# Substitutions in a minibinder against a Belliella DUF6933 protein

The target was a DUF6933 domain-containing protein from Belliella. Its site combined helices bearing aromatic, aliphatic and charged side chains with a proline-containing loop and a neighbouring strand.

Target sequence: MKNINAILSIYSSKKLTPLLGKNFHKTTPKVVAEKINPLYCWFGDIYYLDRKKYLIFCNAKTRVIFMIGPYQVDNKIHFMNIFHDQLKKHLSKFFADPENYFEKVEDIGYLEKPDKGATAFLNRVKEDLNYSKAYRKSEGNQMKLPEDFEIMFERYPISIKGKFFSQKIDS

Starting binder, 72 residues: SSPRSEPNSADLAIISLKMRKALAAGSDGVDDLVRIYEQSLEDVRQAGDEAAYRKHRADLEAFLRRLRAARQ

Computed backbone of the complex, before any changes:
């Protein structure tokens, strides 16, 4: 079987584009999702809490999720550097060999076409975050991001064809 | 930030919501969710919060009674 290129890519949705920085599209080539390895493709959304922005990314192949924030655009730092550093913090929770993941990266890119499945999944994650916020408030607690997301969502159920799987890798 | 027990309880609340929705829909996925709930419940026990563990275990047992009743 032919290897598909490992181009670390994010979807540059209308919602995310203003947050990626004004030079992002000049310095990051456009790629076509069908021609690259989906394990290296990420789709993002914005969650708002207490007037702060948090970016939630899910993997196109595995649906593992992680959060970046609180986030403000910084035009002096290429967004893919921010993304790489944040993703690195989370890979060991979701992949058995996180160093191999980055070693395989050949290039960076951005995607222009949405993925309806990723969009629907991220909407459910945001709904579940709202539910968790309400639950914590009813217990006299305040949700704190991103730290609570990392713990709270370790075993977040991922639905595939009516079956549910845990995000956390038990070793 | 609170101890790991409090965030794990919030995780169980999300899983419980999904279990209730799956039960209402008649989905076989409810069994997968129960297994994930049990895994998260063990996380609470290992965090050392015995009161939270007993509360969440009782909630699971109440849900399982409803599930059995729906399947008879």
């Amino acid at each position: 079987m032919k290897n598909i290129n490992a181009i670390l890519s994010i979807y540059s949705s209308k919602k995310l584009t203003p947050l990626l920085g004004k030079n992002f599209h000049k310095t990051t080539p456009k790629v076509v999702a069908e021609k690259i390895n989906p394990l290296y493709c990420w789709f993002g959304d914005i969650y708002y809490l207490d007037r702060k922005k948090y970016l939630i990314f899910c993997n196109a192949k595995t649906r593992v999720i992680f959060m970046i924030g609180p986030y403000q655009v910084d035009n002096k730092i290429h967004f893919m550097n921010i993304f790489h550093d944040q993703l690195k913090k989370h890979l060991s929770k979701f992949f058995a060999d996180p160093e191999n993941y980055f070693e395989k990266v050949e290039d960076i890119g951005y995607l222009e076409k949405p993925d309806k499945g990723a969009t629907a999944f991220l909407n459910r994650v945001k709904e579940d975050l709202n539910y968790s916020k309400a639950y914590r408030k009813s217990e006299g607690n305040q949700m704190k991001l991103p730290e609570d997301f990392e713990i709270m969502f370790e075993r977040y159920p991922i639905s595939i064809k009516g079956k549910f799987f845990s995000q956390k890798i038990d070793s | 930030s609170s101890p790991r027990s409090e965030p794990n309880s919030a995780d169980l609340a999300i899983i419980s919501l999904k279990m209730r929705k799956a039960l209402a829909a008649g989905s076989d996925g409810v069994d997968d969710l129960v297994r994930i709930y049990e895994q998260s419940l063990e996380d609470v026990r290992q965090a050392g919060d015995e009161a939270a563990y007993r509360k969440h275990r009782a909630d699971l047992e109440a849900f399982l009674r409803r599930l059995r009743a729906a399947r008879q």

All structures and binding outcomes here were computed, not measured. The binder's first helix lay across target D128, Y131, Y135 and M152, while its second met target R155, P157 and F164. Each round began from the best design so far, the baseline.

## Round 1

D11Y and K18L altered the binder's first helix, where D11 touched target M152, and K18 paired with target D128 while resting on Y156 and P157. Against the baseline, the predicted hold was looser. Y11 added hydrogen bonds to target S166 and the R155 backbone, but L18 kept only P157. Losing the salt bridge may have outweighed those gains.

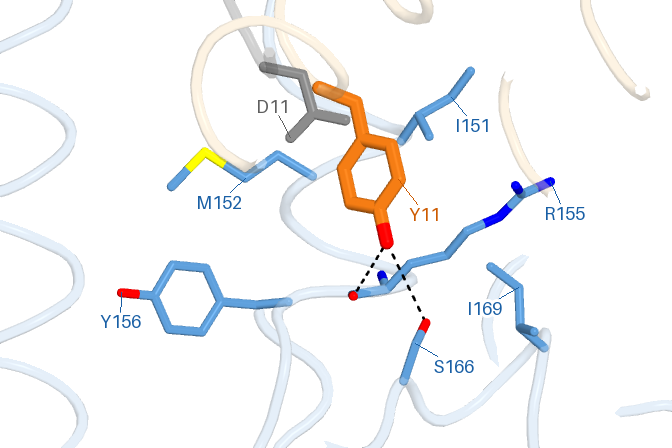
D11Y near target I151, M152, R155 and S166, with the old side chain gray, the new one orange and target residues blue. These views use one predicted model apiece and draw its polar contacts as dashes; the text goes by what most predictions agree on, which may be fewer bonds.

## Round 2

I14T shortened a side chain lying against target D128 and F153, and K18R changed D128's salt-bridge partner. The pair weakened predicted binding greatly, and no reliable pose emerged. Reduced hydrophobic packing or a poorly fitting arginine could have been responsible.

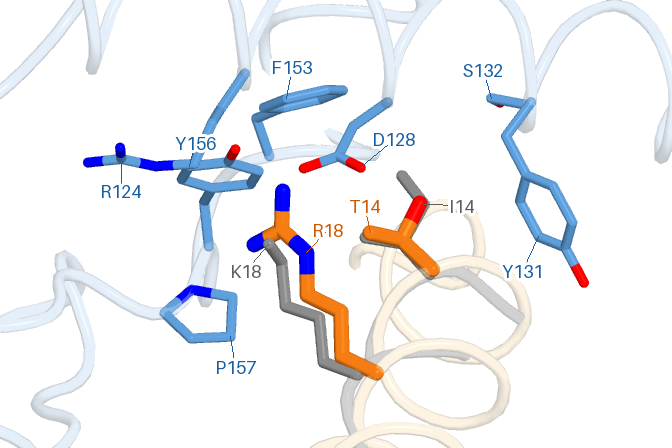
I14T and K18R laid onto the earlier design's pose, near target D128, F153 and Y156.

## Round 3

N8L replaced a first-helix residue that grazed target I151, and R54E reversed a third-helix charge with no lasting target contact. Modelled binding got much better, and both were kept. L8 and binder R4 now packed against I151, and binder P7 against target D148. E54 made no steady contact, so the hydrophobic cover on I151 seemed the likelier cause, though neither substitution was tested alone.

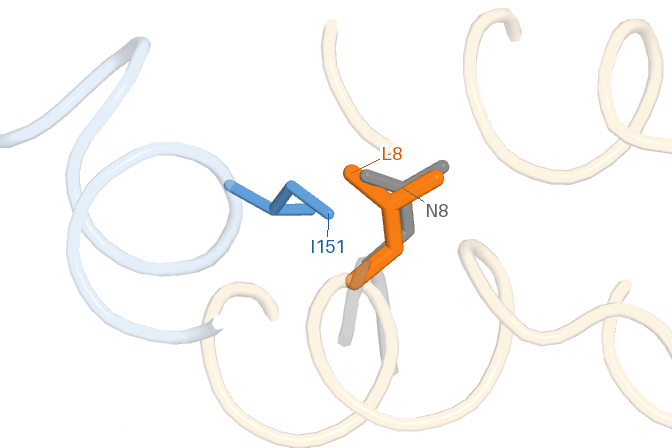
N8L beside target I151.

## Round 4

E6D shortened a first-helix acid that paired with target R136 and touched N141; S27D changed a loop residue skimming target G162. Predicted affinity held about level, and the baseline stayed. D6 lost the salt bridge, while binder A10 gained contact with target Y135, perhaps in compensation. D27 remained peripheral.

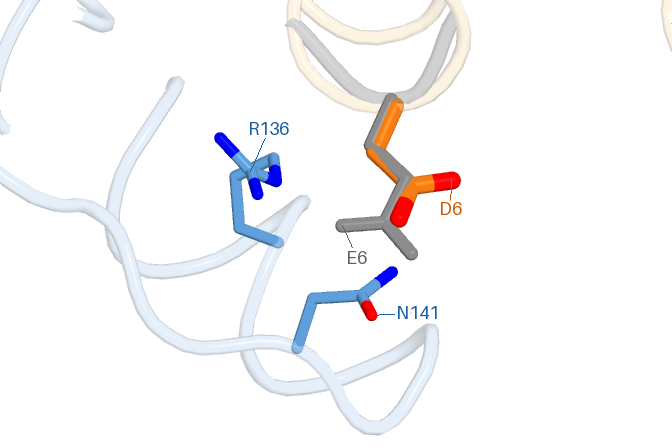
E6D beside target R136 and N141.

## Round 5

E6W replaced the partner of target R136, and D32M replaced a second-helix acid hydrogen-bonded to the backbone of target F164. The computed hold was far looser than the baseline's. W6 lay against target E139 and N141, and M32 against F164, but both polar links were gone, and packing apparently could not replace them.

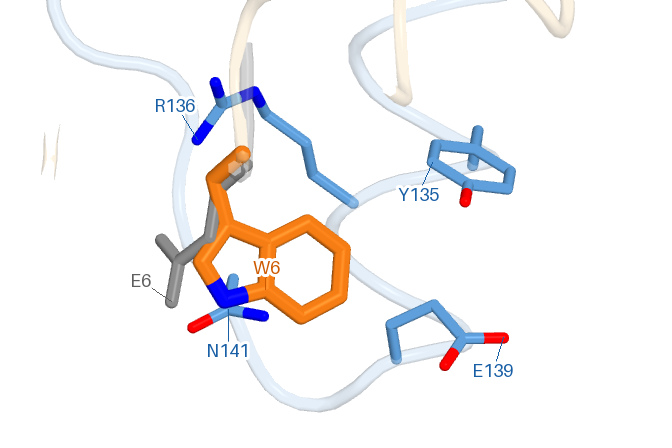
E6W among target Y135, R136, E139 and N141.

## Round 6

S9E changed a residue brushing target Y135, and I14S one nestled against target D128, F153 and Y156. Together they sharply weakened predicted binding, leaving no dependable pose. This second small polar replacement for I14 suggested a need for hydrophobic bulk there, although each had come with another substitution.

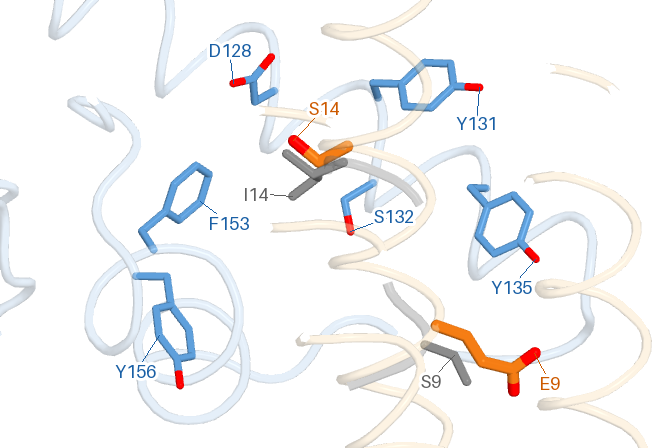
I14S and S9E with target D128, Y135, F153 and Y156.

## Round 7

S27Y enlarged the loop residue near target G162, and I36V trimmed a second-helix residue touching target P157, F164, F165 and S166. Modelled binding got worse. Y27 found no steady partner, V36 only grazed the target, and binder I14 and I15 lost some packing. The binder may have sat less snugly overall.

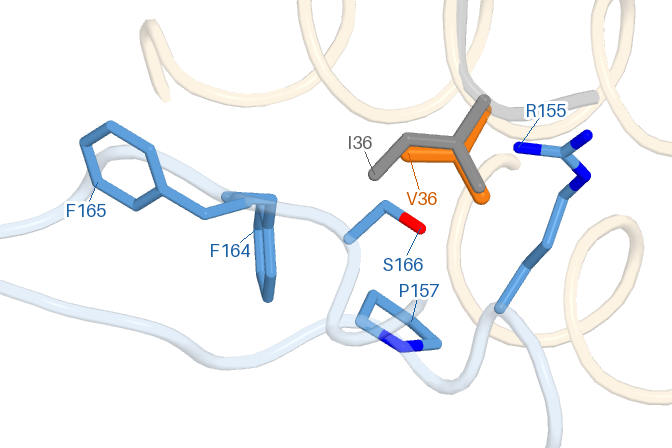
I36V near target P157, F164, F165 and S166.

## Round 8

A10R lengthened a side chain tucked against target R136 and M152, while R35L replaced one just reaching target F164. Predicted affinity fell steeply, and the binder could not be placed with confidence. An arginine at position 10 probably crowded the target helix and repelled R136.

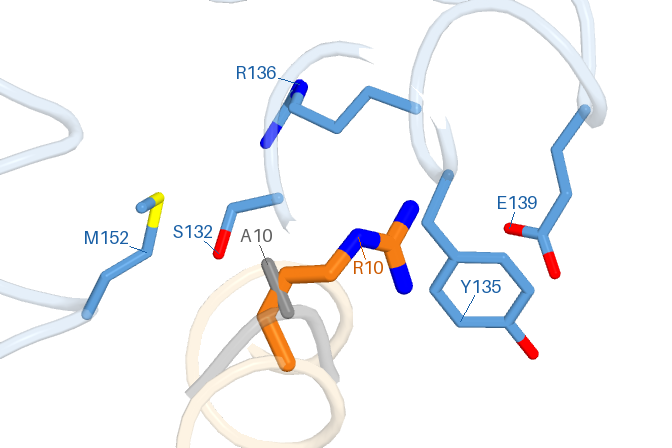
A10R with target Y135, R136 and M152.

## Round 9

E6D again shortened the partner of target R136, this time with K55R in the third helix, where the lysine brushed target Y135. The predicted hold was firmer, and this became the baseline. D6 only grazed R136 and N141, R55 lightly touched Y135 and E139, and binder A10 gained packing against Y135. Since E6D had been neutral alongside S27D, arginine's approach to acidic E139 may have helped, but such faint contacts explained little.

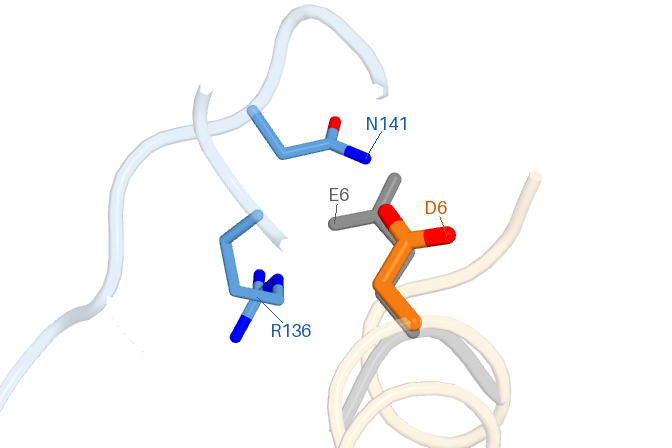
E6D near target R136 and N141.

## Round 10

D6K reversed a charge lightly touching target R136 and N141, and G29E added a side chain where the second helix skimmed target F164. The effect was to weaken predicted binding. K6 hydrogen-bonded to N141 and E29 lay on F164. Possibly a positive charge near R136, or an acid against an aromatic ring, cost more than these contacts returned.

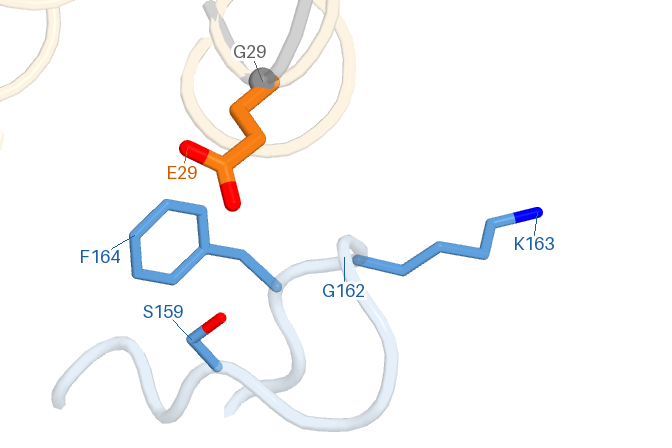
G29E near target G162, K163 and F164.

## Round 11

L17R replaced a first-helix leucine resting on target Y131, and K18H the lysine paired with target D128. Here computed binding got worse. R17 kept Y131 and took over the salt bridge, while H18 hydrogen-bonded to D128 and lost target Y156. Histidine presumably lacked lysine's reach and dependable charge.

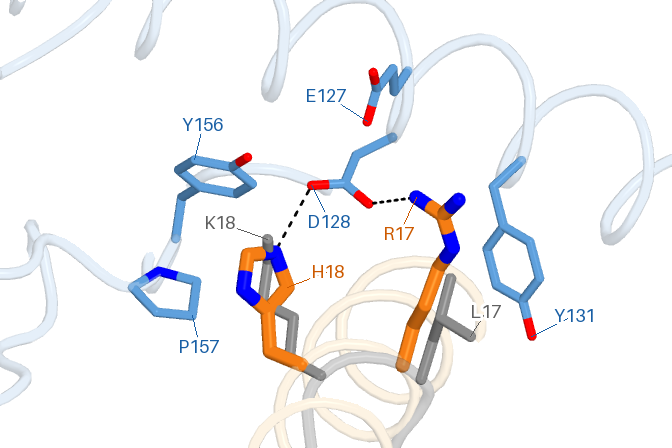
K18H and L17R near target D128, Y131, Y156 and P157.

## Round 12

S9Y and I36F introduced aromatic rings where serine had brushed target Y135 and isoleucine had met target P157, F164, F165 and S166. Predicted affinity dropped sharply. Both kept the same partners, so the contacts offered little explanation. Added bulk may have shifted the binder, whose K21 approached the like-charged target R124 as K18 left Y156.

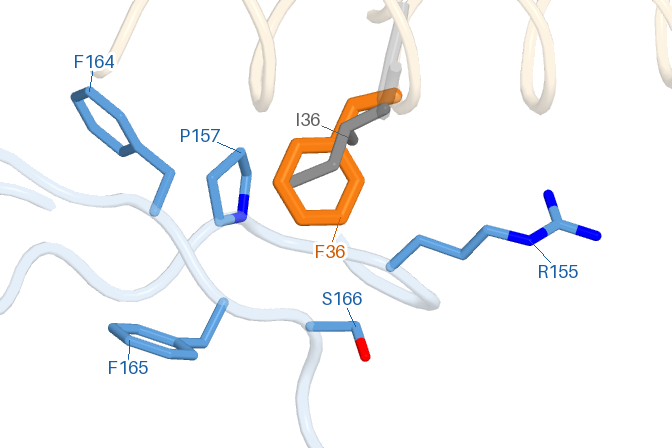
I36F among target P157, F164, F165 and S166.

## Round 13

G29Y and Q39D changed second-helix residues that respectively skimmed target F164 and leaned on target R155. The modelled hold was looser than the baseline's. Y29 packed against F164, and D39 formed a salt bridge with R155 but also sat near target D170. Repulsion between the acids may have offset the gains.

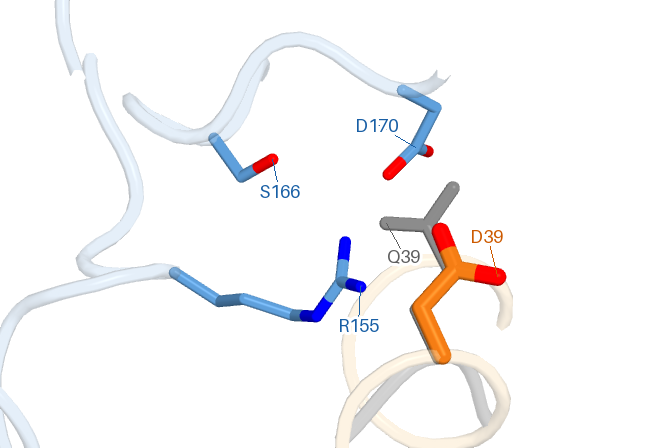
Q39D near target R155, S166 and D170.

## Round 14

D11L replaced the acid against target M152, and L17R the leucine on target Y131. The pair strengthened predicted binding and was carried forward. L11 packed against M152 and R155, and R17 kept Y131. Binder D6 formed a salt bridge with target R136, and P7 and A10 gained packing, although I14 lost target F153. Leucine probably suited the nonpolar methionine better than aspartate had. With K18 intact, R17 was at least tolerated.

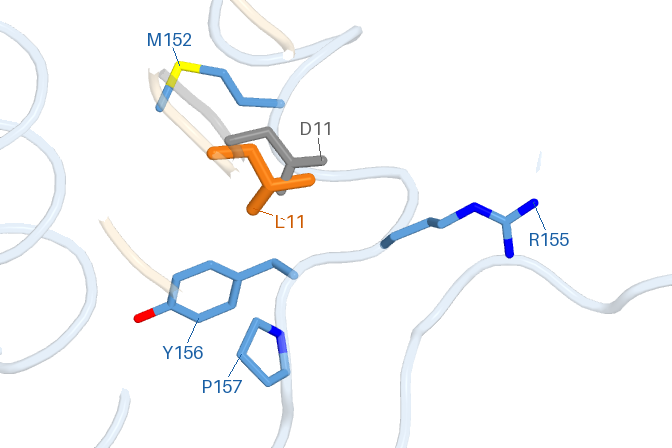
D11L near target M152, R155, Y156 and P157.

## Round 15

L11Y enlarged the residue on target M152 and R155, and K18L removed the charge paired with target D128. Modelled binding got much worse. Y11 hydrogen-bonded to the R155 backbone and binder R17 picked up D128, but L18 scarcely reached target P157 and binder D6 lost its salt bridge. As in round 1, tyrosine's bulk, the missing lysine or both could have been responsible.

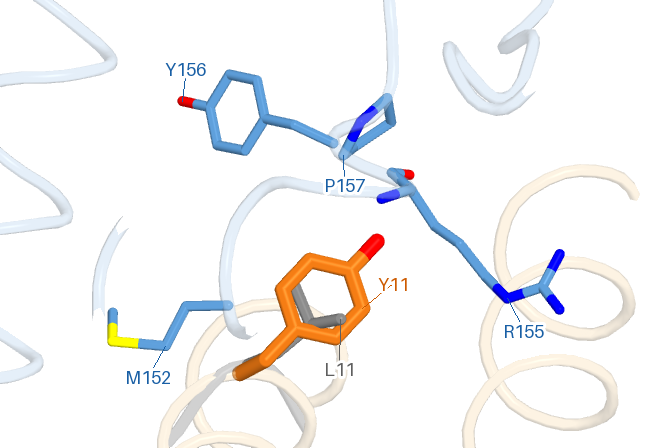
L11Y near target M152, R155 and Y156.

## Round 16

I36S cut back a side chain spanning target R155, P157 and F164 through S166, and S40T changed one grazing R155. Predicted affinity was roughly unchanged, and the baseline stayed. S36 and T40 touched the target only lightly. Isoleucine's broad packing thus seemed dispensable in this background, for reasons the contacts did not reveal.

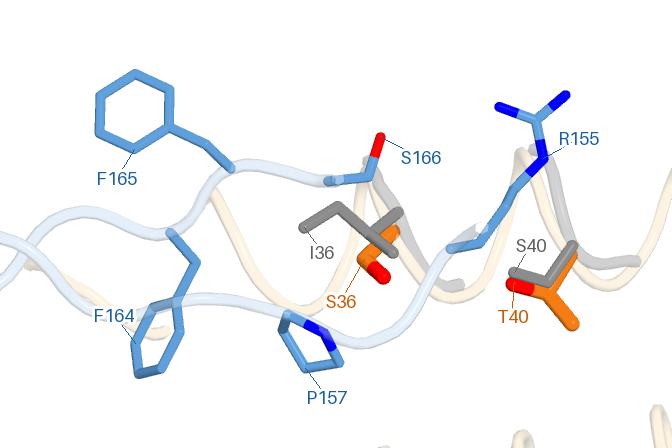
I36S and S40T near target R155, P157 and F164.

## Round 17

R35Q replaced an arginine hydrogen-bonded to the backbone of target F164, and R55Y one that by now formed a salt bridge with target E139. The computed hold was about as firm as before, and neither was kept. Both new residues lacked steady target contacts, suggesting that those polar links had contributed little.

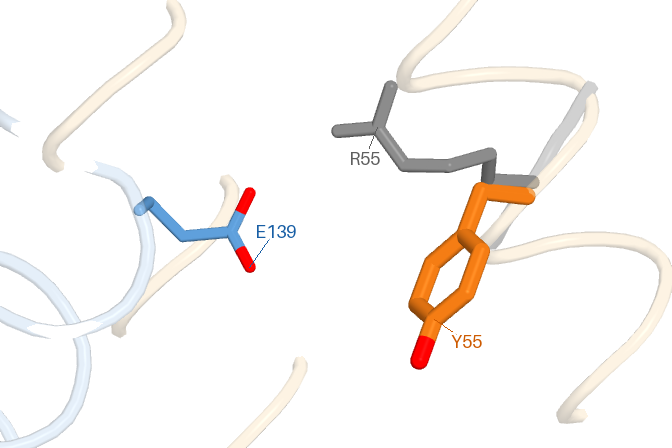
R55Y with target E139.

## Round 18

S9P replaced a serine now packed against target Y135, and Q39M the glutamine on target R155. Together they weakened predicted binding. M39 kept R155, but P9 only brushed Y135, and binder D32 lost contact with target K163. Proline, which lacks a backbone amide hydrogen, may have disturbed the first helix.

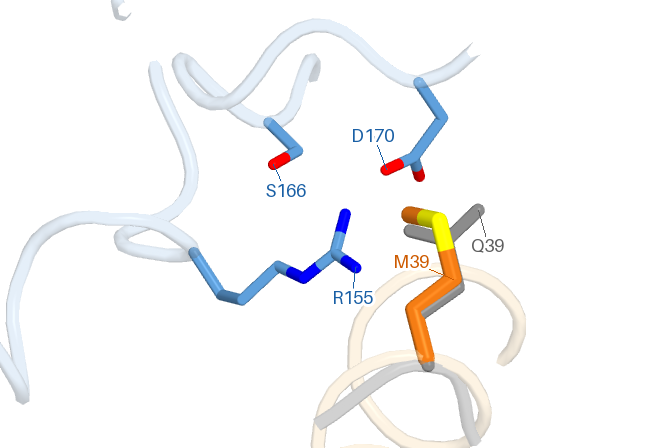
Q39M near target R155, S166 and D170.

## The final design and the target's preferences

The best design came from round 14 and carried E6D, N8L, D11L, L17R, R54E and K55R. It was predicted to bind far better than the start, with a confidently modelled interface.

Final sequence: SSPRSDPLSALLAIISRKMRKALAAGSDGVDDLVRIYEQSLEDVRQAGDEAAYERHRADLEAFLRRLRAARQ

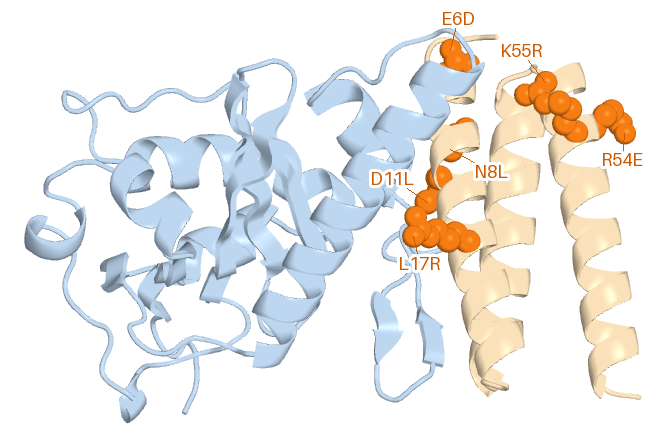
The final complex, with the target pale blue, the binder pale orange and side chains differing from the start as orange spheres.

Because substitutions came in pairs, preferences at single positions remained inferences. The predictions favored a hydrophobic face on the binder's first helix: leucines at 8 and 11 against target I151 and M152, a small alanine at 10 beside target Y135 and R136, and isoleucine at 14. Around it they favored lysine at 18 for target D128 and an acid at 6 for target R136, while position 17 accepted leucine or arginine on target Y131.

On the second helix, the favored designs kept D32 bonded to the backbone of target F164 and Q39 against target R155. Position 36 was ambiguous, since valine and phenylalanine accompanied losses while serine did not. The arginines at 35 and 55 appeared replaceable.

The predictions argued against small polar residues at 14, a bulky cation at 10, proline at 9, tryptophan or lysine at 6, and tyrosine at 11 combined with loss of K18. New contacts generally failed to compensate when the polar anchors at 6, 18 or 32 were replaced with different chemistry.